Interviewer: A phenylalanine stands out on one helix of our target, a lysozyme-like protein from Watersipora subatra. The binder is a 63-residue minibinder.

Target sequence: MCKKISMFILTLLFMTGINGGIDSSCINCIGKIEGGGRGCQMDGGSLSCGLYQIKHNYWIDCNTGSAWKTCVAAYFCARRCIRRYMDRYGYLCARALGKNVSSLTCEDYGRLHNGGPYGCSKNATLPYVDTMREKCHFCTHFFG

Starting binder: MSRRKLTAEERRRLKARLKELVAEVMGPSPELGREIEGLDDATLEDSVEEMEELRRIKRRLAA

Folding the sequences together gives this model.
């Protein structure tokens, strides 16, 4: 249970992965918020598709090789797409927030996911952070 | 982690391992089993590593 894990141990685990980009648990959190199936929904004038509601231009930037709708509906492909996207644009988020890329948090990555390459500069992504704080606790978001 | 092309036996073992990890971490899933069978070697290796991480975290949270 979360209460049995010391803050020191949890911090150590988090810090040992800081150069690897977005954590797998954070991708789980984004999946919980998006609540996506394998289909598409219109969102802000363009389609968002799949398990993590990934738009076409987002998918272009993750360069996975598979077709857009096929990839974003596939669990492992979609997660790899998110990881590549965050690796590609993490520096823009870090610059917008005045921090090192290695210091980006799950909430910061959520703003990138929600708002695109400049999402961390947009006030429009702050409600997404509020949702993350409500739905993404260590005990609940790691496993769906 | 090696990025060399997997032998057929290594690929089979990693696919089986990934199915085990999925069942432990997320519960049995025939749909993910089918997806795993179609993974390329790079995605397969990355996905096993990712699921091993999730398994370790899940076990620590349950302790």
């Amino acid at each position: 249970m979360c209460k049995k894990i010391s803050m020191f141990i949890l911090t150590l685990l988090f810090m040992t992965g800081i150069n690897g980009g977005i954590d797998s648990s954070c991708i789980n959190c984004i999946g919980k918020i998006e609540g996506g199936g394998r289909g598409c929904q219109m969102d802000g004038g363009s389609l968002s598709c799949g398990l993590y509601q990934i738009k076409h231009n987002y998918w272009i930037d993750c360069n996975t090789g598979s077709a857009w709708k096929t990839c974003v509906a596939a669990y492992f492909c979609a997660r790899r797409c998110i990881r590549r996207y965050m690796d590609r644009y993490g520096y823009l988020c870090a610059r917008a927030l005045g921090k090192n890329v290695s210091s980006l948090t799950c909430e910061d990555y959520g703003r990138l996911h929600n708002g695109g390459p400049y999402g961390c500069s947009k006030n429009a992504t702050l409600p997404y952070v509020d949702t993350m704080r409500e739905k993404c606790h260590f005990c609940t978001h790691f496993f769906g | 982690m090696s990025r060399r092309k997997l032998t057929a036996e290594e690929r089979r073992r990693l696919k089986a391992r990934l199915k085990e990890l999925v069942a432990e971490v997320m519960g049995p899933s025939p749909e993910l089993g089918r997806e795993i069978e179609g993974l390329d070697d790079a995605t397969l290796e990355d996905s096993v590593e990712e699921m091993e991480e999730l398994r370790r975290i899940k076990r620590r949270l349950a302790a």

How do they meet?

Designer: All structures and binding effects here are computed predictions, not measurements. That phenylalanine, target F76, touches all three binder helices. Beside it lies Y75, and the target's R38, R79, R80 and R83 pair with binder acids.

Interviewer: Step one is M26A+R60M, in helices 1 and 3. What happens?

Designer: Predicted affinity decreases sharply, and no reliable pose emerges. Binder M26 rests against target Y75, while R60 only grazes target I5. Alanine may leave the tyrosine uncovered, but neither replacement is tested alone.

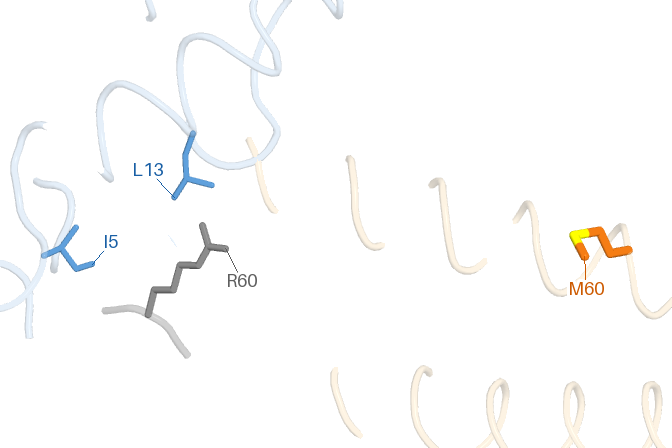
R60M on the earlier pose near target I5 and L13, with old side chains gray, new ones orange and target residues blue. Throughout, dashed lines are the polar contacts of just the one model drawn; the text counts only contacts that most of the models share.

Interviewer: What about E35D+L61M, in helices 2 and 3?

Designer: It is far inferior by the score, with no dependable pose. Binder E35 lies against target A74, Y75 and F76 and hydrogen-bonds to the backbone of the latter two; L61 touches target I5 and F142. Aspartate may fall short of that backbone, though L61M could contribute.

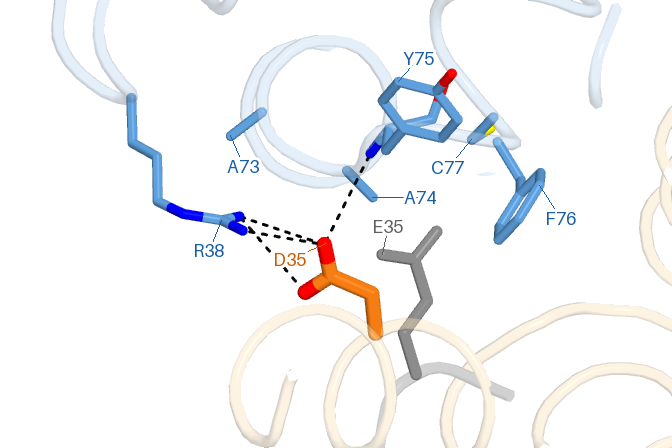
E35D beside target R38 and A73 through C77.

Interviewer: And K58R, in helix 3?

Designer: Predicted affinity is essentially unchanged, so the incumbent, our best design so far, stays. Lysine leans on target F143, whereas arginine finds no lasting partner. That contact seems dispensable.

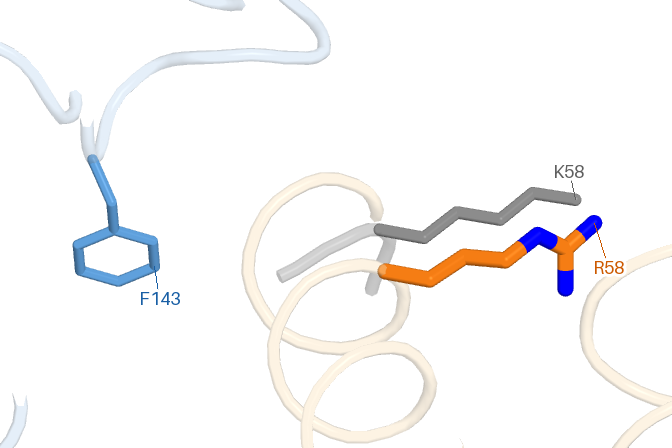
K58R near target F143.

Interviewer: How does L39R+M51Q fare?

Designer: Predicted affinity decreases steeply, and the pose becomes uncertain. Binder L39, in a loop, and M51, in helix 3, both press on target F76. Polar replacements probably suit that hydrophobic ring poorly, though their effects cannot be separated.

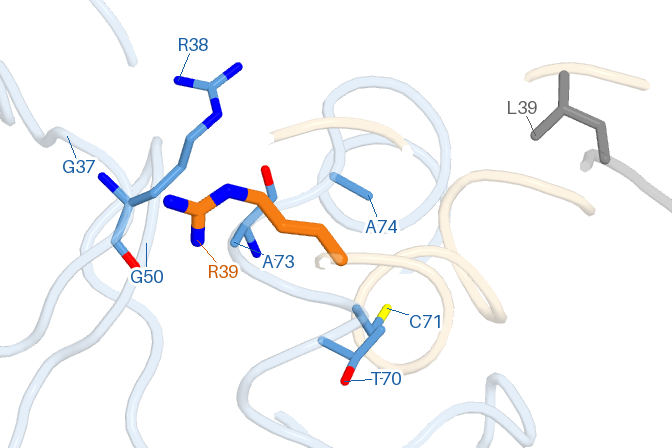
L39R on the earlier pose, near target R38, A73 and A74.

Interviewer: Next is E31I+E35K, both in helix 2.

Designer: By the score it is far inferior, without a trustworthy pose. Isoleucine cannot keep binder E31's salt bridge to target R38, and lysine cannot accept backbone hydrogen bonds as E35 can. Either loss could matter.

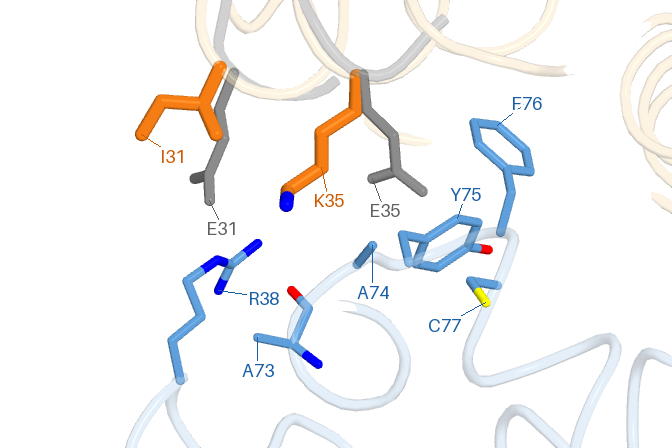
E31I+E35K on the earlier pose, beside target R38, Y75 and F76.

Interviewer: What does R3F+L61A do?

Designer: Predicted affinity increases, making this the incumbent. Binder position 3, in a loop, has no stable target contact either way, and alanine gives up L61's packing on target I5 and F142. The pose shifts and binder E50 gains packing on target R83, but the contacts do not clearly explain the gain.

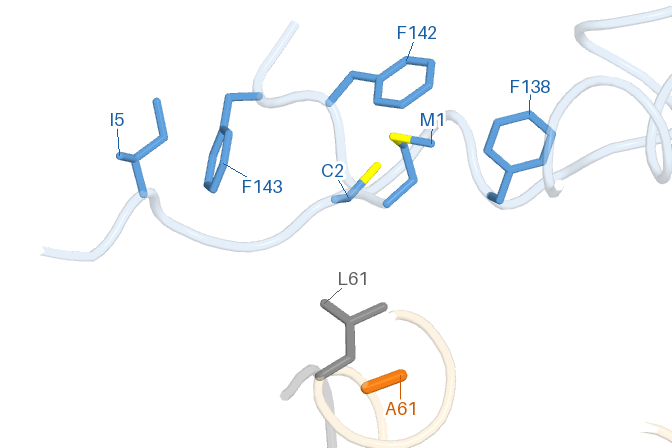
L61A near target I5, F142 and F143.

Interviewer: On that background, S47V+R60W in helix 3?

Designer: That is inferior by the score. Valine touches target F76 as serine does, and tryptophan merely brushes target I9, where arginine has no steady partner. The pose moves: binder E35 gains a hydrogen bond to target C77's backbone, but the D46 salt bridge to target R80 and E50's packing on R83 disappear. Those losses may outweigh the gain.

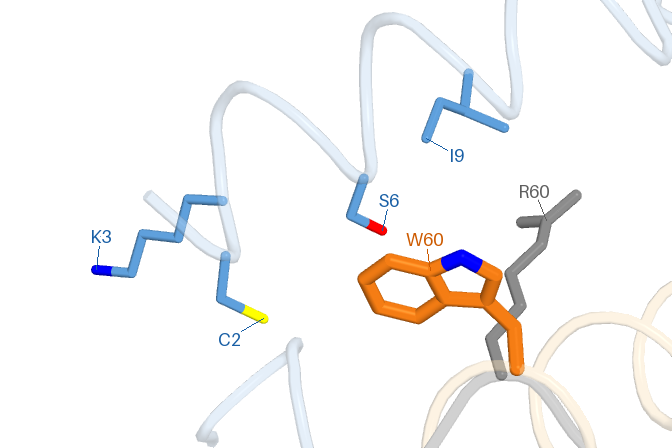
R60W near target K3, S6 and I9.

Interviewer: How about A42Y, early in helix 3?

Designer: Predicted affinity decreases. Tyrosine packs against target R80, which alanine hardly reaches, and binder D46 gains a salt bridge to target R83. These added contacts leave the decline unexplained.

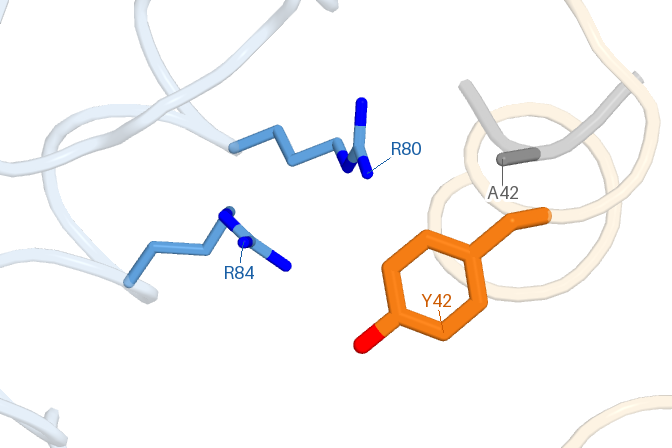
A42Y beside target R80 and R84.

Interviewer: And D46Q, a turn further along?

Designer: The variant is inferior by the score. Aspartate packs and forms a salt bridge with target R80; neutral glutamine instead lies against target R38 in a different pose. The charge probably helps position this helix.

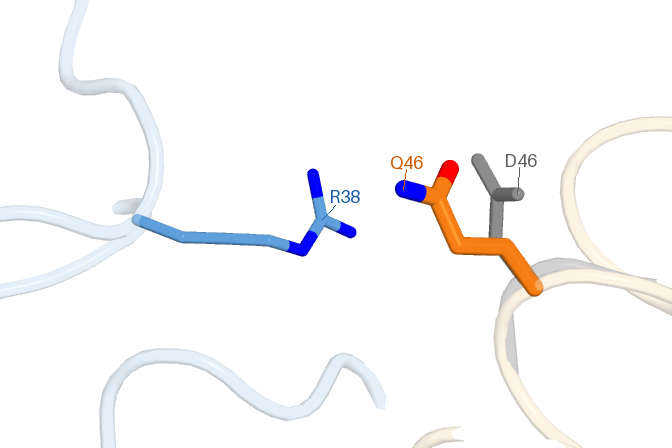
D46Q near target R38, with the old binder laid onto the new pose.

Interviewer: What comes of E35L+E53H?

Designer: A large decrease in predicted affinity, with no convincing pose. Binder E53, in helix 3, hydrogen-bonds to target S24 but sits near the like-charged D23. Histidine might ease that repulsion, yet leucine removes E35's hydrogen-bonding group. Position 35 is a recurring suspect.

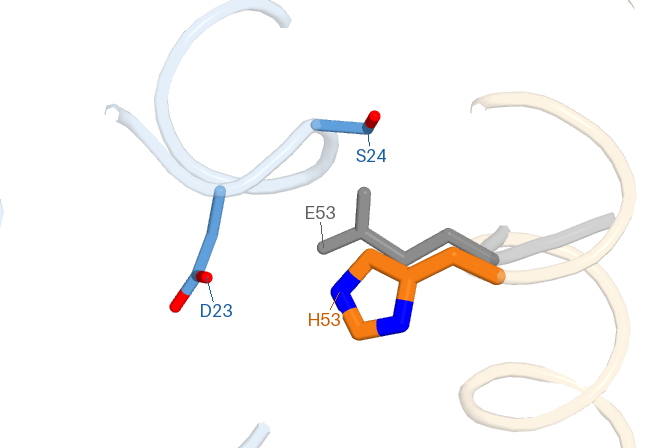
E53H on the earlier pose, beside target D23 and S24.

Interviewer: Then M26K+E45Q, in helices 1 and 3?

Designer: It is superior by the score and becomes the incumbent. Lysine keeps methionine's packing on target Y75, plausibly through its long carbon chain, while position 45 has no steady contact before or after. Binder D46 switches its salt bridge from target R80 to R83, and A61 touches target I5. Neither replacement can take sole credit.

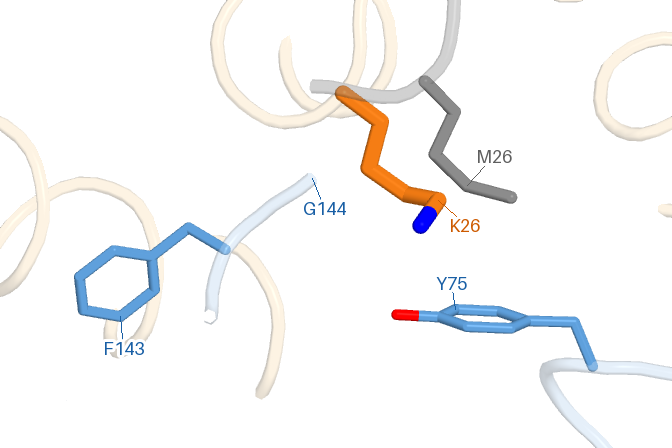
M26K near target Y75, F143 and G144.

Interviewer: What of E50D, in the middle of helix 3?

Designer: Predicted affinity increases greatly, giving a new incumbent. Aspartate retains the salt bridges to target R79 and R83 and the hydrogen bond to S24, and adds another to S24 from its own backbone. It loses packing on S24 and R79, and binder A61 leaves target I5, but L54 now reaches target N28. The shorter acid probably lets the helix settle closer.

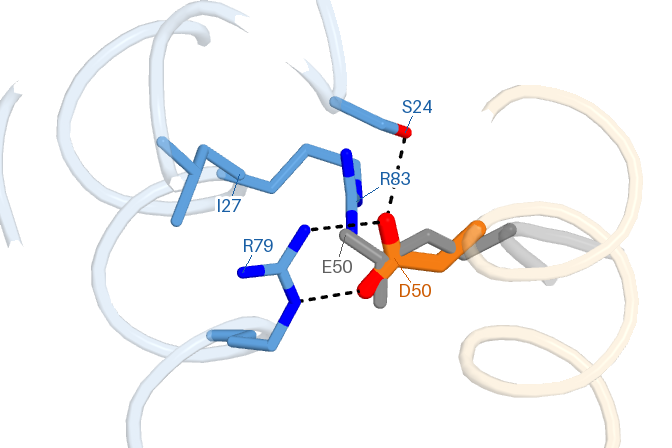
E50D among target S24, I27, R79 and R83.

Interviewer: How does E31H+L39I compare?

Designer: It is about level by the score, so the incumbent stands. Histidine trades the salt bridge with target R38 for a glancing touch, while isoleucine still packs on target F76. Binder L32 gains contact with F76, and T43 loses its hydrogen bond to target R80. The R38 bridge appears optional here.

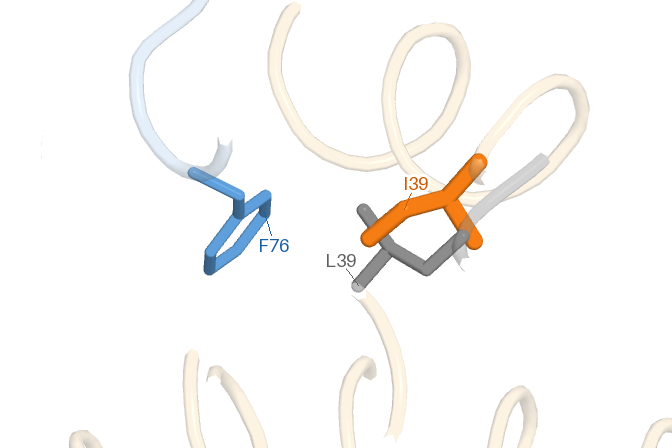
L39I against target F76.

Interviewer: And E49D, in helix 3?

Designer: Predicted affinity holds about steady, and the replacement is not kept. Neither acid engages the target consistently, which may be why length matters little here.

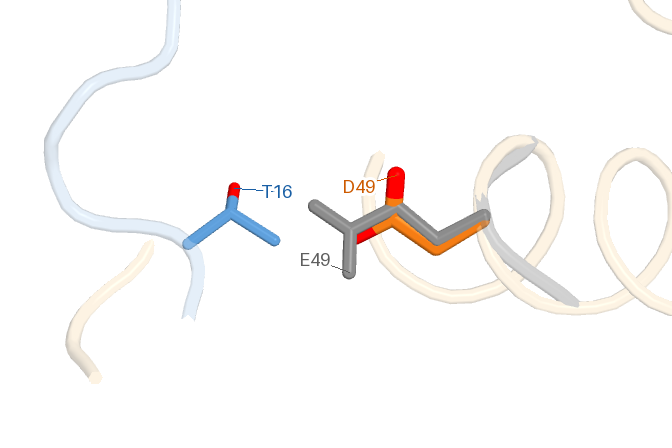
E49D near target T16, with the old binder laid onto the new pose.

Interviewer: What follows from I36M+M51L, in helices 2 and 3?

Designer: It is far inferior by the score, and no credible pose remains. Binder I36 contacts target F76, and M51 contacts both Y75 and F76. Both replacements are hydrophobic, so shape probably matters at one or both positions.

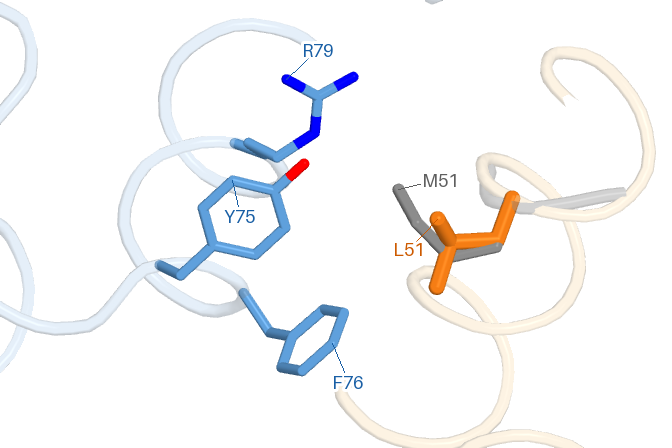
M51L on the earlier pose, beside target Y75, F76 and R79.

Interviewer: And E35I?

Designer: Predicted affinity decreases drastically, with no reliable pose. Isoleucine cannot reproduce glutamate's hydrogen bonds to the backbone of target Y75 and F76. This replacement isolates position 35, and together with the aspartate, lysine and leucine variants it suggests that both reach and an acceptor group are needed.

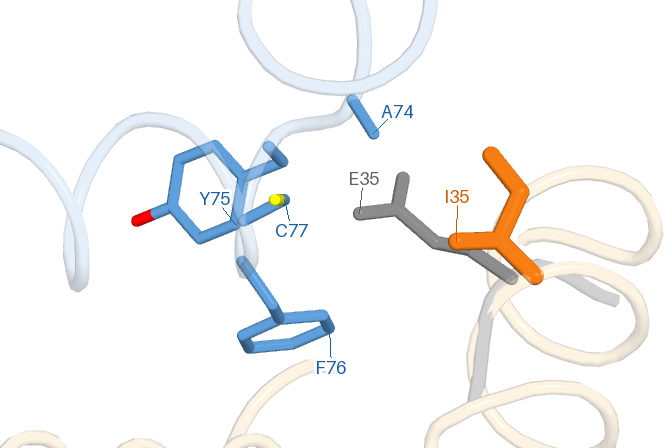
E35I beside target A74 through C77.

Interviewer: Which design is best overall, and what does this target want?

Designer: The one carrying R3F+M26K+E45Q+E50D+L61A. It is far superior to the start by the score, with a confidently predicted interface.

Final binder: MSFRKLTAEERRRLKARLKELVAEVKGPSPELGREIEGLDDATLQDSVEDMEELRRIKRRAAA

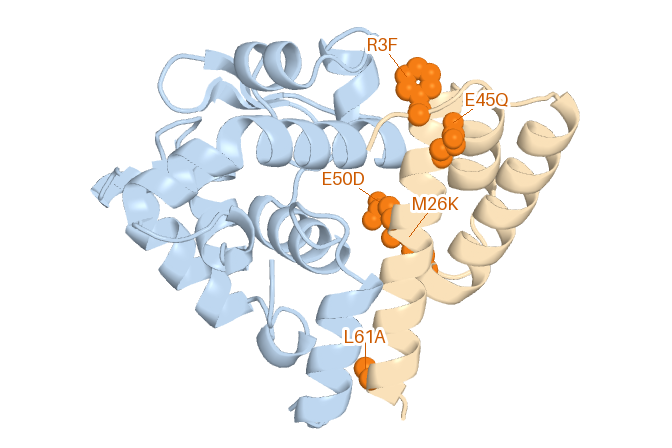
The final complex, with the target pale blue, the binder pale orange and changed side chains as orange spheres.

Designer: The predictions favor a fitted hydrophobic pocket around target F76 and Y75, built from binder L18, L32, I36, L39 and M51, with a long side chain at 26. They favor glutamate at 35 to hydrogen-bond with the target backbone, an acid at 46 near target R80 and R83, and aspartate at 50 linking target S24, R79 and R83. Binder positions 31, 49 and 58 look more tolerant, and 61 needs no bulk. The models argue against replacing E35, neutralizing D46 or putting tyrosine at 42, and paired replacements caution against making the pocket polar or reshaping it at 36 and 51.